Exploring a minibinder's interface with a DUF4368 domain-containing protein

The binder covers a helical surface of its target, a DUF4368 domain-containing protein. Aromatic and aliphatic side chains form a hydrophobic strip there, interspersed with serines and glutamines and bordered by charged residues.

Target sequence: MSFKNKKKVRKPESEWFRVENTHEAIIDKDVFFRVQELIKSRRRQRKNKETQIFAGLVKCADCGWSMRFGTNTANKTPYSYYACSFYGQFGKGYCSMHYIRYDVLYQAVLERLQFWARAVQQDEEMVLKKIQKAGNAQRLQTKKKAETALKKAESRQKEVDRLFLKMYEDRASGKITERNFVMLSSKYQQEQIELEKQTASLSEEIRKMEQEMIGAEKWVELIKENAVPKELTATLLNTMIEKILIHAPEIDDNGERTQEIEIYYRFIGKID

The starting minibinder has 75 residues and three helices: QEKMDKFGKVFMKGVREVRKSVGDPEALVKFWDENAEEYQEVADDASLPEKDRKDAKLLAESARKQREAAEARLQ

Predicted complex (target, then binder):
């Protein structure tokens, strides 16, 4: 739908549009819509300067396939969009219609990156904590539990080693029956096997969590290096974003069309 | 005493070596095969004490059962 306005835009054409009646579902109400900036850029010979700055990043939330860039030039106000590739090739039976206008996507992503950039400038430590909590508050607790469990398992491994030596000594001195020696040997050897599996699994889990924590710091440093962006570029998007999932549009209780967009940032995944 | 006998060497080798095989299911099957064979050699060696031969026979049977369990998990 065509919209109107941010008042600071000027109009050689006098026809800037902006719409605020989008229900909060897709884009937070703090995010505003700014229609037609892309269309004007296209008309002024900058319309396809980078062609598709989101190339490879925009995916359908239902089927996971990359969305195809398209342009509608048939009317007086041409526009660009991303549409589901799977639906276009295979029809409605395989995926619902998913499309989003380029200008809507552009503005939503720009505003989210600007939001995080401003937040980092104000309080970097608070943003790091929020990313770590939003990305994995449960994982921070799980890491501490995994570290404790690893130490406990390693301690038990050492104890089992001592028990094998004691059993051998007790066998040699006649303190243990032949039947009990064999039974306990088998039991403790099975425990050795389970403990080795457990320690390997816990060590790998801890290593993965440490890599994710480093990712949060790296992402914050990268957003600091880019300042608060005034526009999106392919370089900025590929530096900061892994993928963007576009959901099917929905009609809310007020009859207004809404559409959810999920942004997955490099290194840290989805923040919120 | 000062030197560990043949039975003790097989026993302690098994304790040390099983850990090296845990990460690879095929290696664990092979470990149990070798462990069973080493115990069976002790069991079949008439020059060794009867206690060692009896214990080794039981431990060889246990290792074969462990091998079967490990092999079943490969399926």
């Amino acid at each position: 739908m065509s919209f109107k306005n941010k008042k600071k835009v000027r109009k050689p054409e006098s026809e800037w549009f902006r719409v605020e009646n989008t229900h909060e579902a897709i884009i937070d109400k703090d995010v505003f819509f700014r229609v037609q900036e892309l269309i004007k850029s296209r008309r002024r010979q900058r319309k396809n300067k980078e062609t598709q700055i989101f190339a490879g990043l925009v995916k359908c939330a239902d089927c996971g396939w990359s969305m195809r860039f398209g342009t509608n030039t048939a009317n007086k106000t041409p526009y660009s969009y991303y549409a589901c590739s799977f639906y276009g090739q295979f029809g409605k039976g395989y995926c619902s219609m998913h499309y989003i206008r380029y200008d809507v996507l552009y503005q939503a992503v720009l505003e989210r990156l600007q939001f995080w950039a401003r937040a980092v400038q104000q309080d970097e430590e608070m943003v790091l904590k929020k990313i770590q909590k939003a990305g994995n508050a449960q994982r921070l607790q799980t890491k501490k539990k995994a570290e404790t469990a690893l130490k406990k398992a390693e301690s038990r491994q050492k104890e089992v080693d001592r028990l094998f030596l004691k059993m051998y000594e007790d066998r040699a001195s006649g303190k243990i029956t032949e039947r009990n020696f064999v039974m306990l040997s088998s039991k403790y050897q099975q425990e050795q096997i389970e403990l080795e599996k457990q320690t390997a699994s816990l060590s790998e889990e801890i290593r993965k969590m440490e890599q994710e924590m480093i990712g949060a710091e790296k992402w914050v440093e990268l957003i600091k290096e880019n300042a608060v962006p005034k526009e999106l570029t392919a370089t900025l998007l590929n530096t900061m974003i892994e993928k963007i999932l576009i959901h099917a549009p929905e009609i809310d209780d007020n009859g207004e069309r809404t559409q959810e967009i999920e942004i997955y940032y490099r290194f840290i995944g989805k923040i919120d | 005493q000062e030197k560990m006998d043949k039975f003790g060497k097989v026993f302690m080798k098994g304790v040390r070596e099983v850990r090296k095989s845990v990460g690879d299911p095929e290696a664990l099957v092979k470990f149990w095969d070798e462990n069973a064979e080493e115990y069976q050699e002790v069991a079949d060696d008439a020059s060794l004490p009867e206690k060692d031969r009896k214990d080794a026979k039981l431990l060889a049977e246990s290792a074969r059962k462990q091998r079967e369990a490990a092999e079943a998990r490969l399926q």

All structures and binding effects described here are computed, and none is measured. Each mutant is made from and compared with the parent, the best design so far. Mutations are always in the binder, and target residues are identified as such.

Is the V15F/L58M mutant worth synthesizing if the goal is tighter binding?

Prediction: Probably not; modelled binding looks about the same. In helix 1, V15 rests against target F164. The larger F15 also reaches target V160, D161 and Q192, keeping its backbone hydrogen bond to the last. In helix 3, M58 retains leucine's contact with target V182 but leaves target E178. Among other losses, R19 gives up its salt bridge to target D161. Gains and losses may cancel, and the starting design remains the parent.

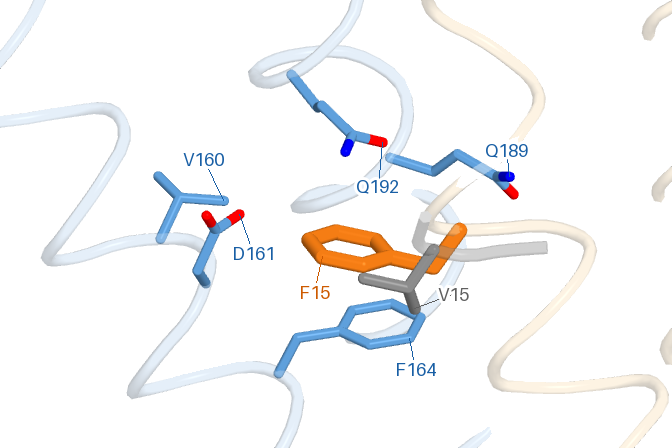
V15F is shown with target V160, D161, F164, Q189 and Q192, the old side chain in gray, the new one in orange and the target residues in blue. Only one of the repeated predictions is pictured each time, with dashes for its possible hydrogen bonds; the text goes by what most predictions agree on, which may be fewer bonds.

Does G8F improve binding to the target?

Prediction: No, it is expected to make binding far worse. G8, in helix 1, only grazes target Y168, and with phenylalanine there the binder cannot be placed reliably. The helices probably approach too closely at this point to admit a bulky ring.

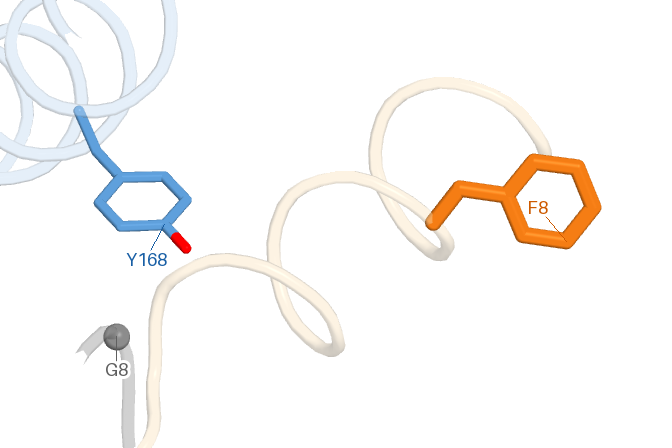
G8F is overlaid on the parent's pose beside target Y168.

Does R19K/L59Y compromise recognition of the target?

Prediction: Yes, predicted recognition is severely compromised. In the parent, R19 of helix 1 pairs with target D161 and lies against target E196, while L59 of helix 3 touches target V182. The mutant has no dependable bound structure from which to read contacts. Lysine preserves the charge, so tyrosine's bulk is a plausible culprit, but this pair alone cannot separate the two.

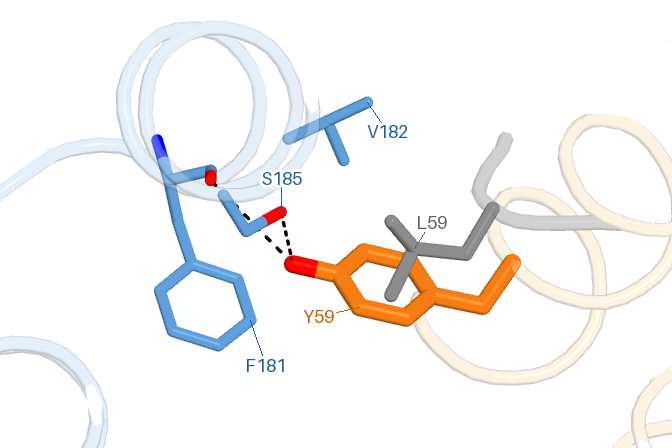
L59Y is shown with target F181, V182 and S185.

Does the V22I/F31I mutant bind less well than the parent?

Prediction: Yes, less well in the model. The loop residue V22 nestles against target I193, E196 and K197, and I22 trades target K197 for target Q192. In helix 2, F31 just brushes target Q189, while I31 makes no lasting contact. Helix 1 gains contacts near its start, but the backbone hydrogen bonds from G14 and V15 to target Q189 and Q192 disappear. This suggests an unfavorable shift of the helix, which either mutation could cause.

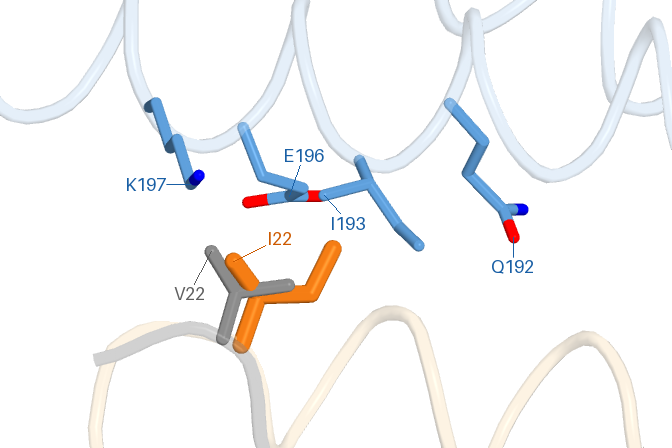
V22I is shown with target Q192, I193, E196 and K197.

Which tag fits the R19K/D55M mutant: better, worse or tie?

Prediction: Better. In helix 3, D55 forms a salt bridge with target R171 but sits near the like charge of target E178. M55 gives up that bridge, stays against both residues and reaches target F181. K19 keeps arginine's contacts with target D161 and E196 and adds target Q192. Replacing a repelled carboxylate with a hydrophobic side chain plausibly helps, although neither mutation is tested alone. Both pass into the new parent.

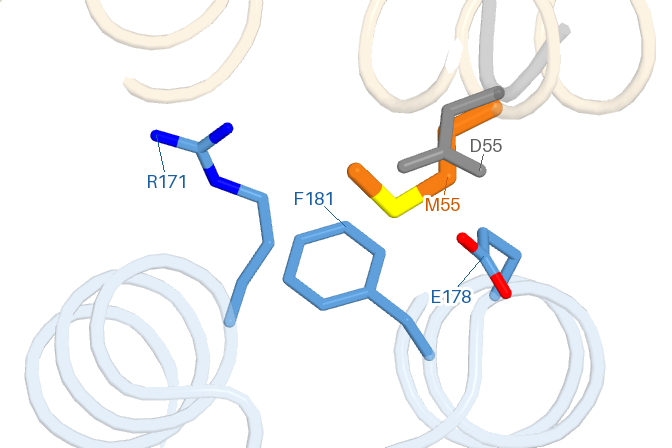
D55M is shown with target R171, E178 and F181.

For tighter binding, is the R73E mutant worth making?

Prediction: Probably not; computed binding is essentially unchanged. R73, late in helix 3, lies near the positive charge of target K197. Glutamate removes that repulsion but finds no steady partner, so charge at this edge seems to matter little. The parent keeps R73.

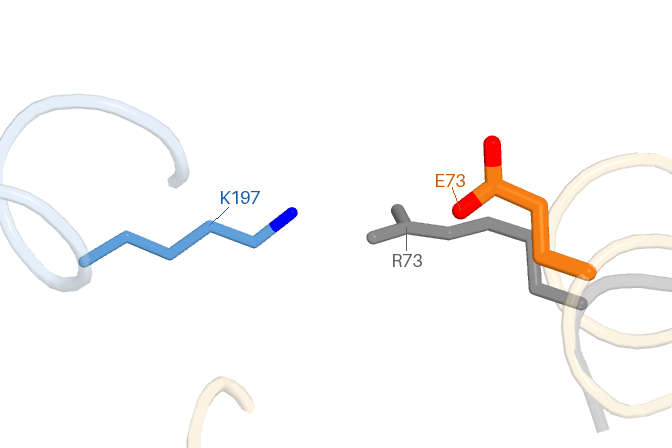
R73E is shown with target K197.

Does L58I improve binding to the target?

Prediction: Yes, modelled binding improves. Both isomers contact target V182 from helix 3, so the local contact does not explain the gain. Farther away, D5 gains packing against target Y168, and M12 against target F164 and L165, while L59 loses its packing and S62 its hydrogen bond to target S186. Isoleucine's shape may reseat the binder in favor of helix 1 and the loop before it. L58I joins the parent.

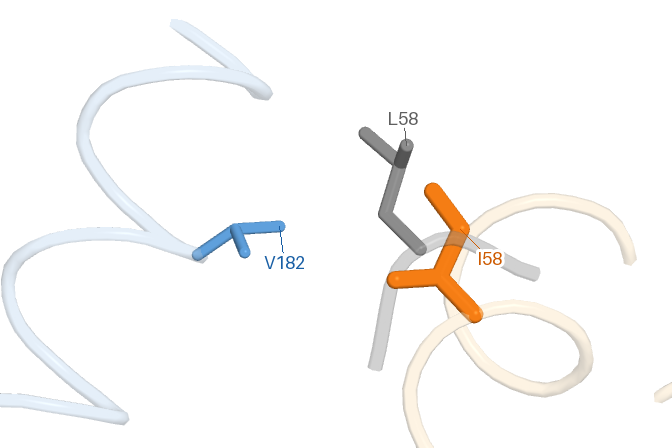
L58I is shown with target V182.

Does I58M compromise recognition of the target?

Prediction: Yes, recognition is expected to suffer. Methionine still meets target V182, but the packing that D5 and M12 acquire with isoleucine is lost. A new salt bridge from D5 to target R171 and renewed contact between L59 and target V182 do not make up for it. This supports the idea that shape at position 58 influences how the whole binder sits. I58 stays.

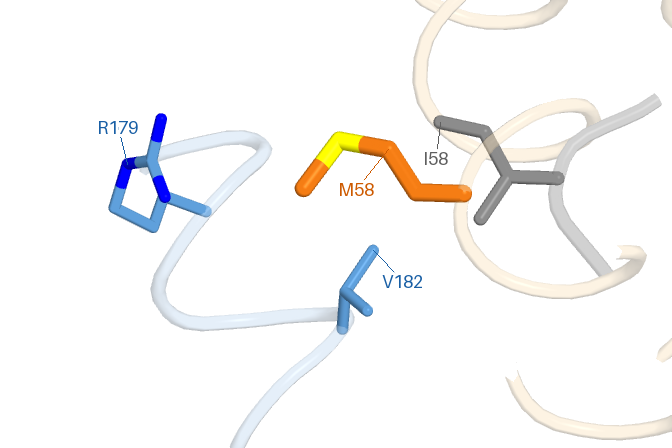
I58M is shown with target R179 and V182.

Does the D5E/V15T mutant bind less well than the parent?

Prediction: Yes, its computed binding is weaker. The loop residue D5 lies against target Y168 and hydrogen-bonds to it through both backbone and side chain, whereas the longer E5 retains only the side-chain bond. T15 preserves valine's contacts with target F164 and Q192, but brings a hydroxyl to a hydrophobic spot. Either change could be responsible, and neither is kept.

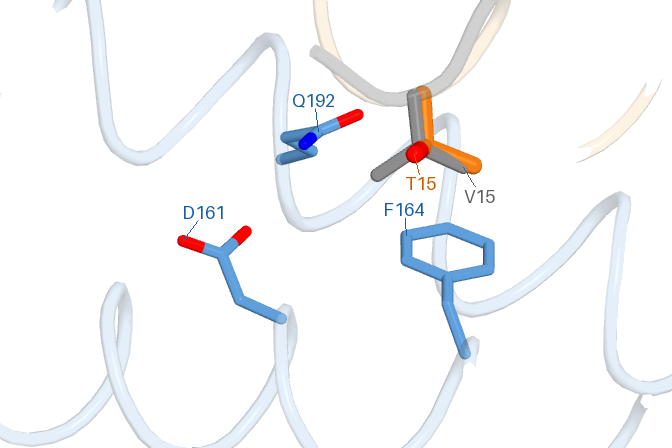
V15T is shown with target D161, F164 and Q192.

Is the Q66N mutant better than the parent, worse or tied?

Prediction: Tied. Q66, in helix 3, hardly reaches target Q189, while N66 forms a hydrogen bond with it. Such a bond may merely replace bonds to water, leaving little net gain. The parent is unchanged.

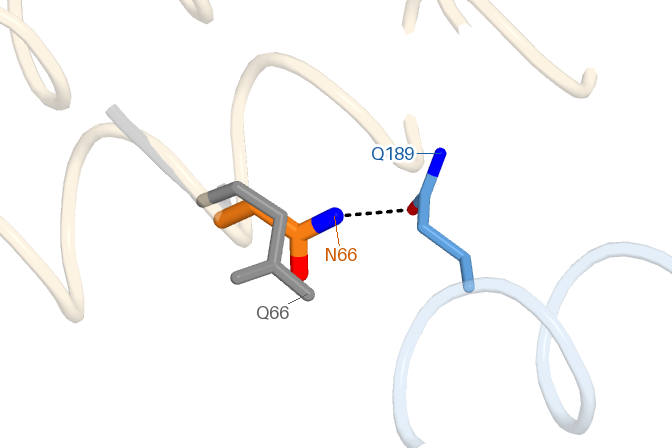
Q66N is shown with target Q189.

Is the V22E/D52S mutant worth synthesizing for tighter binding?

Prediction: No, it is expected to bind far worse, and no reliable bound arrangement emerges. In the parent, V22 lies against target I193, E196 and K197, and D52 of helix 3 pairs with target R171. Glutamate would put a charge on a hydrophobic contact, next to an acidic residue, and serine cannot form the salt bridge. Both changes look costly, but their shares are unknown.

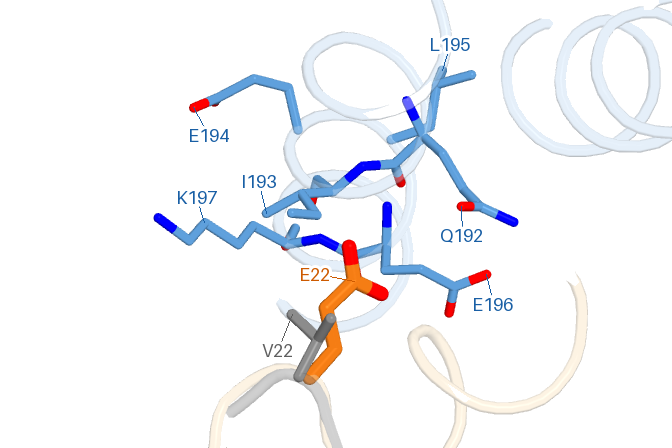
V22E is overlaid on the parent's pose among target residues Q192 to K197.

Does L59Y on its own improve binding to the target?

Prediction: No, it makes predicted binding worse. In this parent, L59 only skims target F181. Tyrosine presses against target F181 and V182 and hydrogen-bonds to target S185. However, D5 loses its packing against target Y168, and K51 its hydrogen bond to the backbone of target R171. The ring may win local contacts by displacing the binder, which would also fit the poor result of R19K/L59Y.

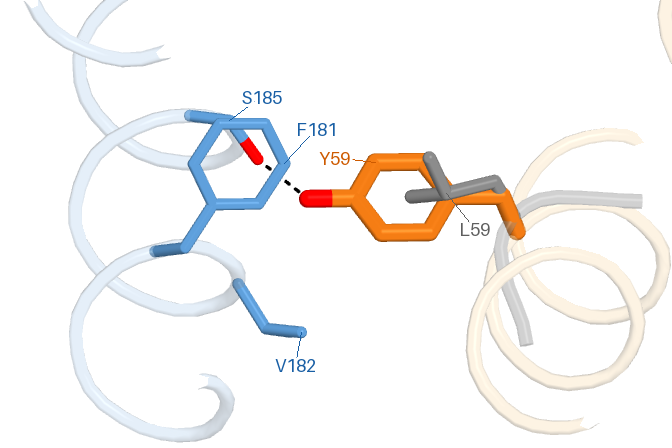
L59Y is shown beside target F181, V182 and S185.

Does F11Y compromise recognition of the target?

Prediction: No, modelled recognition is about the same. F11, in helix 1, sits among target F164, Y168 and F181. Tyrosine keeps these aromatic neighbors and adds a hydrogen bond to target S185. The ring appears to do the work, with little help from the hydroxyl, and the parent keeps F11.

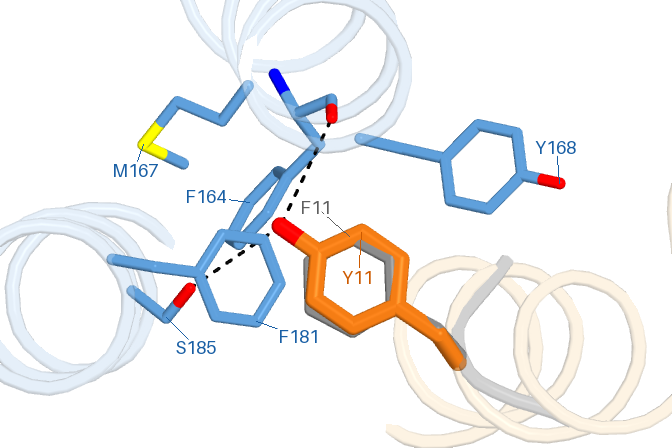
F11Y is shown with target F164, M167, Y168, F181 and S185.

Does the M4F/I58V mutant bind less well than the parent?

Prediction: Yes, far less well in the model. The loop residue M4 touches target Y168, and F4 adds target L165. V58, like isoleucine, contacts target V182. Yet D5 and M12 lose the same packing as with I58M. The smaller valine may fail to seat the binder, or the rigid ring may crowd its neighbors; the pair does not distinguish these possibilities.

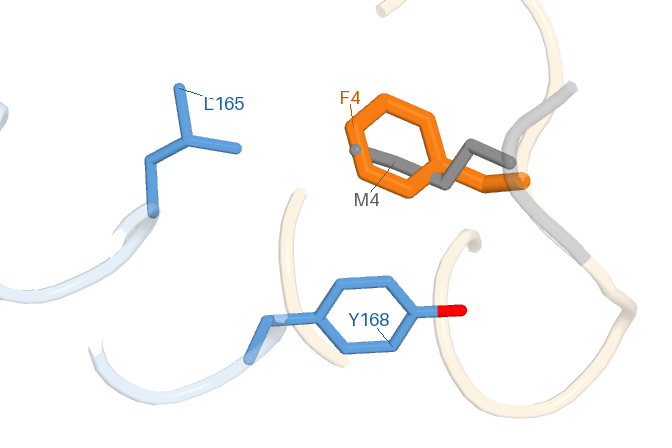
M4F is shown with target L165 and Y168.

The best design overall carries R19K, D55M and L58I. It is predicted to bind far better than the starting design, and its interface is modelled with confidence.

Final sequence: QEKMDKFGKVFMKGVREVKKSVGDPEALVKFWDENAEEYQEVADDASLPEKDRKMAKILAESARKQREAAEARLQ

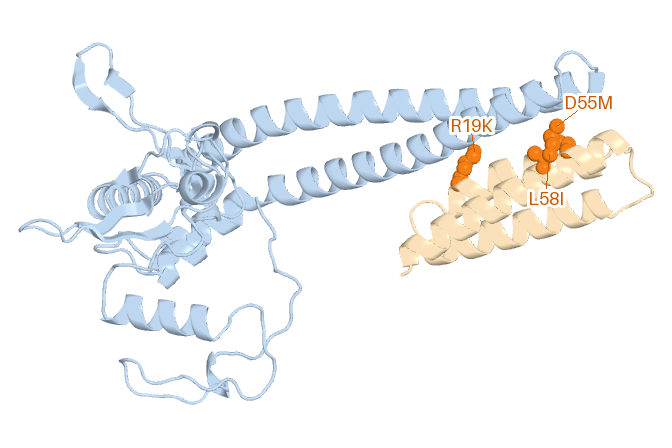
The final complex is shown with the target in pale blue, the binder in pale orange and the side chains changed by R19K, D55M and L58I as orange spheres.

The predictions favor a binder that covers this target's hydrophobic strip with closely fitting side chains. Helix 1 supplies F7, M12, V15 and either phenylalanine or tyrosine at position 11 to the patch formed by target F164, L165, Y168 and F181. In the loops, M4 and D5 hold target Y168, and the small, nonpolar V22 covers target I193. On helix 3, isoleucine is the preferred residue at position 58, against target V182. A neutral methionine at 55 is favored together with lysine at 19. Complementary charges line the border, with K19, K51 and D52 meeting target D161, E178 and R171, respectively.

The predictions argue against phenylalanine at position 8, tyrosine at 59 and methionine in place of I58. They also disfavor V22I/F31I, D5E/V15T, V22E/D52S and M4F/I58V, though only as pairs. Extra hydrogen bonds from positions 11 and 66, or a reversed charge at 73, bring no clear predicted benefit. Preserving the fit along the whole surface appears to matter more than adding a local contact.